Mutational analysis of a nanobody designed against Cgi121

The target was Cgi121 from Schizosaccharomyces pombe, a subunit of the EKC/KEOPS complex involved in tRNA modification. The binding site was a largely helical surface of mixed charged and nonpolar residues, bordered by loops.

Target sequence: MILPLFPETQVHVFVYENVSNCAAIHEQLISQNPIYDYAFLDAATILYKKQVYSAIIRALEDRRDEQMKTKTIHSEVILSLSPKTEISSAFRQFSMTKKSKNIVVVKIDSKLTEEEEFERLDKLVEGNRVEFSDEELQKLIDFKVLKKNYKLDPSTLENPLASILSSIALRGYS

Starting nanobody sequence: DVQLVESGGGLVQAGGSLRLSCAASGFTFRSYAMYWGRQAPGKGREWVSGISWGGGSTAYASSVKGRFTISRDNAKNTLYLQMNNLKPEDTALYYCAAGLFPWSTDEADYDYWGQGTQVTVSS

The two are predicted to dock like this:
């Protein structure tokens, strides 16, 4: 997916399954280790590529407009996935935790090619990389978590994309 | 029912200006990125301009950049295209479209289309 509105901002998204070291990664994120400057998302909360890209675009718009609410662009992506404005709620709902098994990892402002960034990330994550695709994301999602995070009812679960993208678009305006 | 209804087309001399409107109903306008496209007689559809869901980001085809301005009023559920310094090659049926994804030039990502309004630029 191309982000034509931000052509000077290189973005990479990686998906890992069966990650064995989420607790270690989590400790490094708490310690603010600059080697771990990525957004680490729990894949159980992500169903679509467009869900991730919509959050990235919103975070980049907020940075450009000097409206960021968090300290880093990567933390702003995590906030932007949430239909709510509260930072702690967004992190609780979407961030990788010590108990996560599958993750989506976002790098914004990368100076590296996708493969160079992967080589660095692969030294940090003990798991199996899979394609960033709706097919692979569908295998990793927890629909119960998705329903709760976006308040989906039975009628919207058949085609949740519109509800999810609307929630990301409308945060702070409803 | 979802509707996108364009207006403001007409006949104008080269160098003139027109302002197109697209009135939206039946969906949550603020959630959608909005687009203008055009189709000249005997030609395929051409992407003209797009605007993000909040109006903060815009883009234009190179053929219209600097002459056309896209805008939106989310309170009135209306999309606009201000067209200045019109040329005969701008003659086309102009239509609006809506897509939930915040930005795309791929018409496969669009969900709704209007029927269009004719713009004719005489030399």
């Amino acid at each position: 997916m191309i982000l034509p509105l931000f052509p000077e901002t290189q973005v990479h998204v990686f998906v890992y399954e069966n990650v064995s070291n989420c607790a270690a990664i989590h400790e490094q994120l708490i310690s603010q280790n600059p080697i771990y400057d990525y957004a680490f998302l729990d894949a159980a909360t992500i169903l679509y590529k467009k869900q991730v890209y919509s959050a990235i675009i919103r975070a980049l718009e907020d940075r450009r407009d000097e409206q960021m609410k968090t300290k880093t662009i990567h933390s702003e992506v995590i906030l932007s996935l949430s239909p709510k404005t509260e930072i702690s709620s967004a992190f609780r709902q979407f961030s990788m935790t010590k108990k996560s098994k599958n993750i989506v990892v976002v790098k914004i402002d990368s100076k590296l090619t996708e493969e160079e960034e992967f080589e660095r990330l692969d030294k940090l994550v003990e798991g199996n990389r899979v394609e960033f695709s709706d097919e692979e994301l569908q295998k990793l999602i927890d629909f119960k978590v998705l329903k709760k995070n976006y308040k989906l009812d039975p009628s919207t679960l058949e085609n949740p994309l519109a509800s999810i993208l609307s929630s990301i678009a409308l945060r702070g305006y409803s | 029912d979802v509707q996108l209804v364009e207006s403001g087309g007409g006949l104008v001399q080269a160098g003139g200006s027109l302002r197109l409107s697209c009135a939206a109903s039946g969906f949550t306008f603020r959630s959608y990125a909005m687009y203008w496209g055009r189709q000249a007689p005997g030609k395929g559809r051409e992407w003209v301009s797009g605007i993000s869901w909040g109006g903060g980001s815009t883009a234009y085809a190179s053929s219209v950049k600097g002459r056309f301005t896209i805008s939106r009023d989310n309170a009135k559920n209306t999309l606009y295209l201000q067209m200045n310094n019109l040329k005969p090659e701008d003659t086309a049926l102009y239509y609006c479209a809506a897509g939930l994804f915040p930005w795309s030039t791929d018409e496969a990502d669009y969900d709704y289309w209007g029927q269009g309004t004719q713009v004719t630029v005489s030399s």

All structures and effects on binding reported here came from computation, not experiment. Residues were numbered sequentially along each chain rather than by an antibody scheme, and all mutations were in the binder. Each variant was built from, and compared with, the best design at that point, termed the template.

In the starting model, the binder's first complementarity-determining region (CDR1) lay against target Ser166, Leu170 and Tyr173. CDR2 hydrogen-bonded to target Glu61 and Arg64, while CDR3 made mostly nonpolar contacts and a salt bridge from its Asp109 to target Lys50.

(1) Engineered into the starting design, the mutations Arg30 to Thr, Gly54 to Arg and Trp103 to Tyr loosened predicted binding. In CDR1, Arg30 had rested on target Leu170 and Tyr173, whereas Thr30 only grazed Leu170. In CDR2, Arg54 reached target Tyr173 and the Ala169 backbone, but sat near the positive charge of target Arg58. In CDR3, Tyr103 kept the contacts with target Pro4 and Leu5 and added Ile57. Lost packing and uncompensated repulsion may have outweighed these gains, and the variant was set aside.

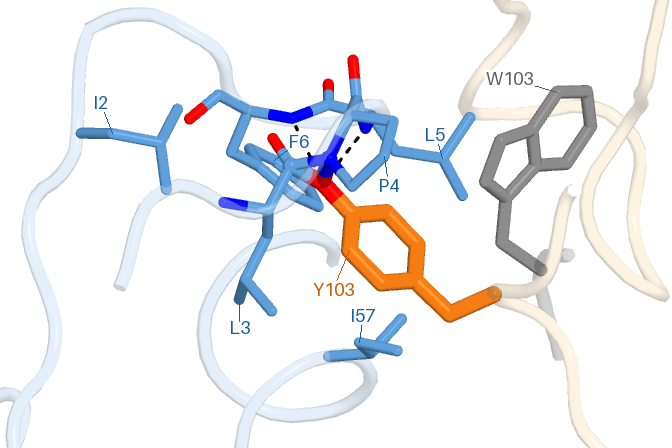
Binder Trp103 to Tyr near target Pro4, Leu5 and Ile57, with the old side chain in gray, the new one in orange and target residues in blue. Only one of the repeated predictions is pictured each time, with dashes for its possible hydrogen bonds; the description keeps to bonds found in a majority of the models.

(2) Arg30 to Lys with Gly54 to Arg gave what was likely a poorer binder than the template. The variant could not be placed reliably on the target, so its contacts offered no explanation. The starting design was retained.

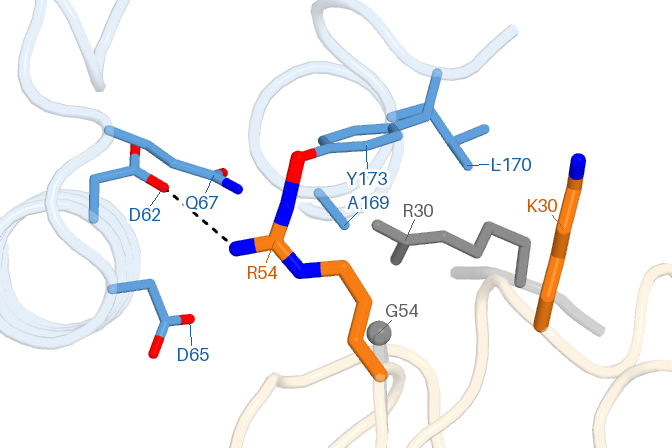
Binder Arg30 to Lys and Gly54 to Arg, with target Asp62, Asp65, Leu170 and Tyr173.

(3) With Arg30 to Asp, Gly54 to Arg and Trp103 to Tyr, the modelled grip on the target was about as tight as before. Asp30 gave up most of the arginine's packing, and Tyr103 stayed on target Pro4 and Leu5. Arg54 again lay near target Arg58, but now formed salt bridges with target Glu61 and Asp62. These were absent in variant 1 and may have offset the losses. The template did not change.

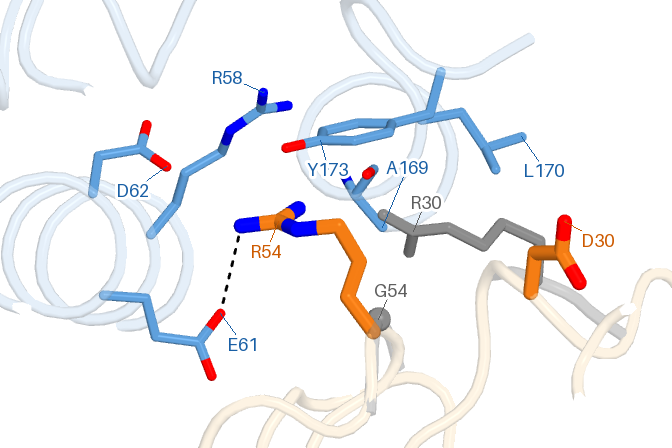
Binder Arg30 to Asp and Gly54 to Arg, with target Arg58, Glu61, Asp62 and Leu170.

(4) Carrying Ser52 to Thr and Trp103 to Phe, the nanobody was predicted to bind better than the template. In CDR2, Ser52 had hydrogen-bonded to target Glu61, whereas Thr52 only brushed Glu61 and Leu5. Phe103 covered target Pro4 and Leu5, as the tryptophan had. A smaller, wholly nonpolar ring may have suited that patch, but the contacts did not explain the gain, and neither mutation was tested alone. Both were carried forward.

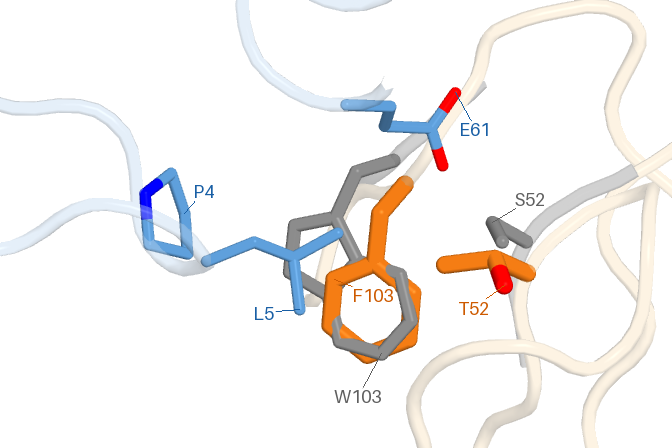
Binder Ser52 to Thr and Trp103 to Phe, with target Pro4, Leu5 and Glu61.

(5) According to the structural model, Trp53 to His left binding essentially unaffected. This CDR2 tryptophan had lain against target Arg58 and Ala169. Histidine lost Arg58 but kept Ala169, hydrogen-bonded to its backbone and reached target Tyr173, apparently an even exchange. Trp53 was kept.

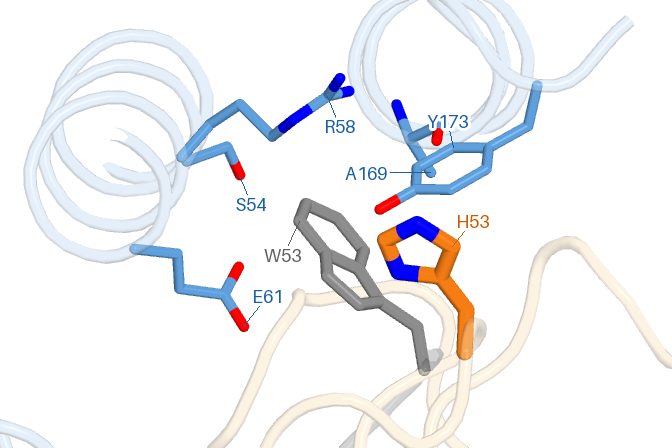
Binder Trp53 to His, with target Arg58, Ala169 and Tyr173.

(6) A variant combining Arg30 to Ser, Thr52 to Ser and Gly54 to Arg was assessed against the template, and its predicted binding was judged worse. Ser52 recovered the hydrogen bond to target Glu61. Ser30, however, lost the packing and hydrogen bond with target Tyr173 and scarcely reached Leu170. Arg54 met target Ala169 and Tyr173 but lay near Arg58 without a salt bridge. This resembled variant 1 and may have carried similar costs, and none of the mutations was adopted.

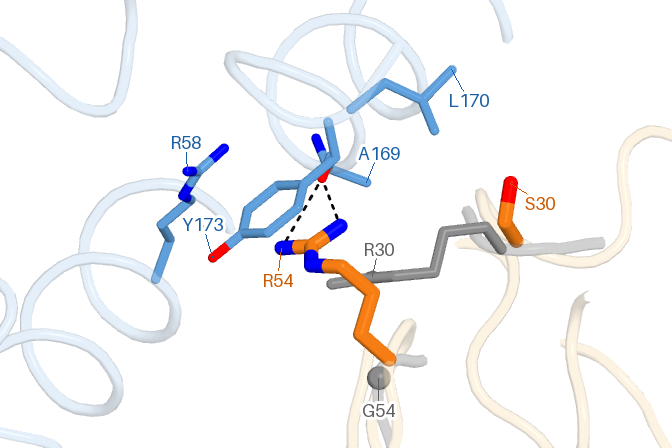
Binder Arg30 to Ser and Gly54 to Arg, with target Arg58, Ala169, Leu170 and Tyr173.

(7) Introduced into the template, Gly56 to Arg and Ala59 to Leu greatly tightened predicted binding. Both lay in CDR2, where Gly56 had only skimmed target Arg64. Arg56 formed salt bridges with target Glu61, Asp62 and Asp65, hydrogen bonds with Gln67 and Tyr173, and a backbone hydrogen bond with Arg64. Leu59 made slight new contact with target Pro4 and Leu5, and CDR3 packing shifted. Pairing with the acidic cluster probably dominated, despite the nearness of target Arg58, although the two mutations were not separated. This variant became the template.

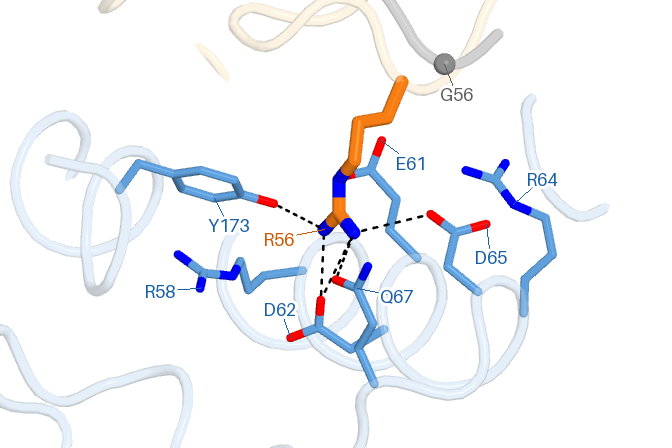
Binder Gly56 to Arg, with target Arg58, Glu61, Asp62, Asp65 and Gln67.

(8) Trp53 to Phe with Thr105 to Tyr yielded what was likely a far poorer binder than the template. Phe53 stayed on target Ala169 but lost the hydrogen bond to its backbone and the contact with Tyr173. In CDR3, Tyr105 touched target Pro4, as threonine had. Elsewhere, target Glu61 lost its salt bridge with binder Arg56 and its hydrogen bond with binder Thr52. Phenylalanine lacks the ring NH shared by tryptophan and the tolerated histidine, which may have mattered, but the bulk of Tyr105 could also have been responsible. Both mutations were discarded.

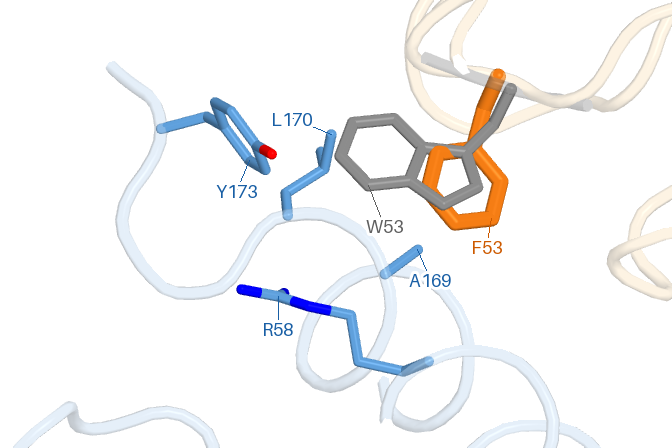
Binder Trp53 to Phe, with target Arg58, Ala169 and Tyr173.

(9) The Ser31 to Ala variant's computed grip was neither tighter nor looser than before. Ser31, in CDR1, had touched and hydrogen-bonded to target Ser166, whereas alanine leaned on target Leu170. Binder Arg30 gained hydrogen bonds to target Tyr173 and the Ala169 backbone, possibly in compensation. Ser31 remained in the template.

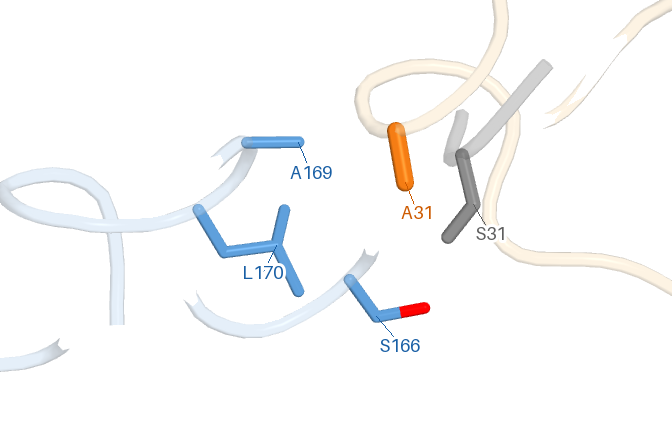
Binder Ser31 to Ala, with target Ser166, Ala169 and Leu170.

(10) Carrying Gly54 to Arg, Leu100 to Ile and Ala108 to Ser, the nanobody was expected to bind better than the template. Where glycine had made no lasting contact, Arg54 lay against target Arg58 and formed salt bridges with Glu61 and Asp62, replacing binder Arg56 at Glu61. In CDR3, Leu100 had contacted target Leu161, Ala162 and Leu165, whereas Ile100 contacted Leu165 and Ser166. Position 108 stayed clear of the target. As in variant 3, acidic partners may have made Arg54 acceptable beside a like charge, although its contribution was not isolated. All three mutations were carried forward.

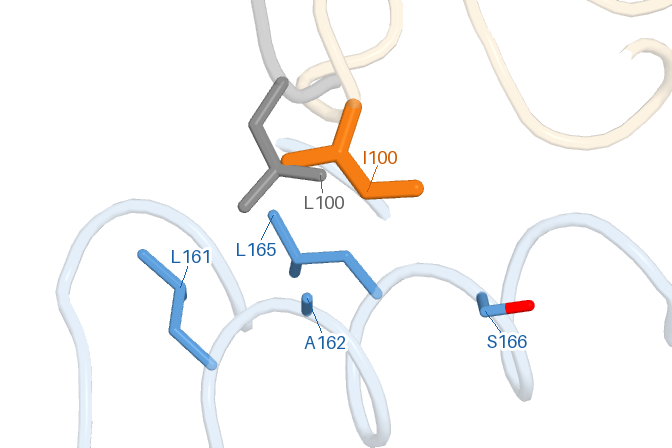
Binder Leu100 to Ile, with target Leu161, Ala162, Leu165 and Ser166.

(11) In the structural model, Arg30 to Asn left binding about the same. Packing against target Leu170 dwindled, and binder Arg54 lost its salt bridge to target Glu61 while binder Arg56 regained contact with that residue. Arg30 thus appeared dispensable in this template, which cautioned against attributing the earlier losses to position 30 alone. The mutation was not adopted.

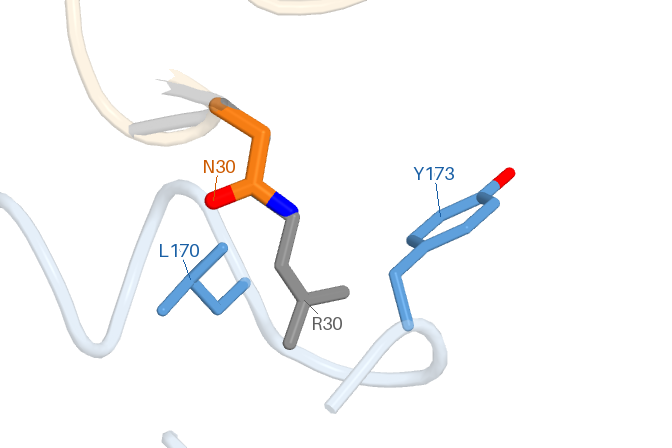
Binder Arg30 to Asn, with target Leu170 and Tyr173.

(12) The variant with Ser57 to Glu and Phe101 to Asp was compared with the template, and its computed binding was judged far worse. Ser57, in CDR2, had touched target Leu5 and hydrogen-bonded to Glu61 and Arg64. Phe101, in CDR3, had rested on target Lys50, Tyr53 and Ile57. No dependable model of the new complex emerged, so any cause could only be inferred from the old contacts. Glu57 may have been repelled by target Glu61, and Asp101 would have put a charge in place of a well-packed ring. The template was retained.

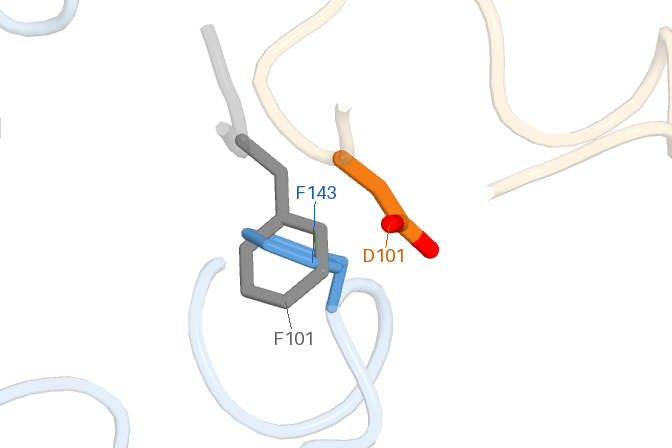
Binder Phe101 to Asp, with the old binder superimposed on the new pose and target Phe143 drawn.

(13) Built into the template, Ser104 to Thr and Glu107 to Phe preserved predicted binding. Neither CDR3 position engaged the target consistently before or after mutation, which probably explained the tolerance. Contacts elsewhere shifted modestly, and neither mutation was kept.

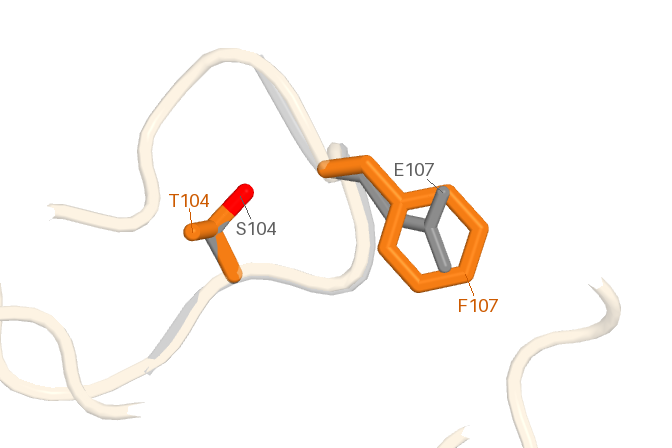
Binder Ser104 to Thr and Glu107 to Phe, with no target residue near enough to be drawn.

(14) Ser31 to Ala, made in the newer template, gave a binder likely on par with it. Both side chains lay against target Ser166 and Leu170, suggesting that the hydroxyl added little. The template again kept Ser31.

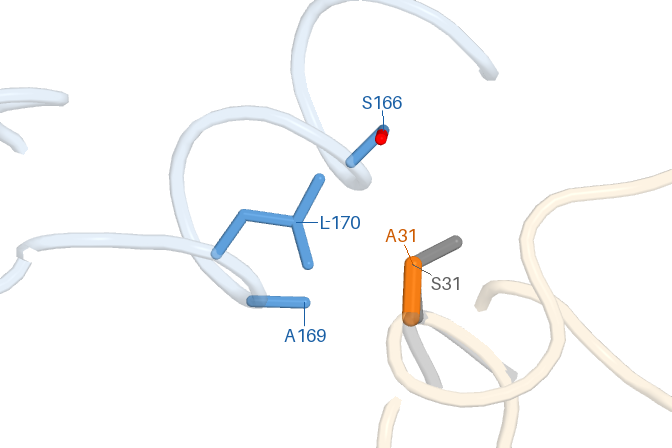
Binder Ser31 to Ala, shown beside target Ser166, Ala169 and Leu170.

The best design overall was variant 10, which carried Ser52 to Thr, Gly54 to Arg, Gly56 to Arg, Ala59 to Leu, Leu100 to Ile, Trp103 to Phe and Ala108 to Ser. Its interface was modelled with confidence, and its predicted binding was far better than that of the starting design.

Final sequence: DVQLVESGGGLVQAGGSLRLSCAASGFTFRSYAMYWGRQAPGKGREWVSGITWRGRSTLYASSVKGRFTISRDNAKNTLYLQMNNLKPEDTALYYCAAGIFPFSTDESDYDYWGQGTQVTVSS

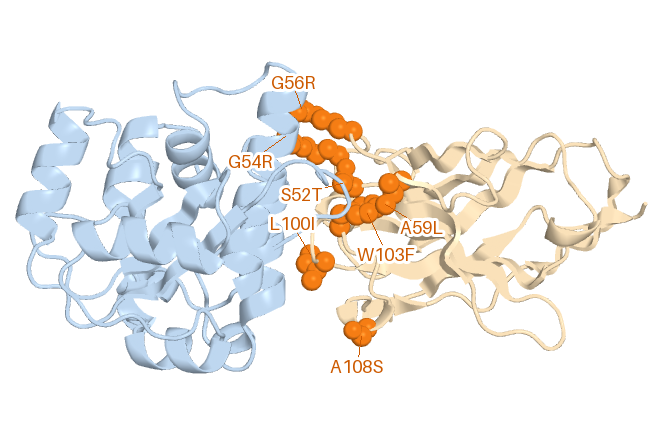
The whole final complex, with the target in pale blue, the binder in pale orange and side chains that differ from the start as orange spheres.

Overall, the predictions favored a binder whose CDR2 presented positive charge to target Glu61, Asp62 and Asp65. Arginine at binder position 56 accompanied the largest gain, while arginine at 54 appeared in equal or better variants only when it formed salt bridges. Small hydroxyl side chains at 52 and 57 supplied hydrogen bonds to target Glu61, and position 53 accepted rings bearing an NH group. In CDR3, the favored design set nonpolar Ile100, Phe101, Pro102 and Phe103 against target Leu165, Tyr53, Ile57 and Leu5, and paired Asp109 with target Lys50. Binder positions 31, 104 and 107, and 30 in the later template, tolerated the changes tried. The predictions argued against an unpaired positive charge beside target Arg58 and, most strongly, against two combinations whose members were never tested singly: Phe53 with Tyr105, and acidic residues at binder positions 57 and 101.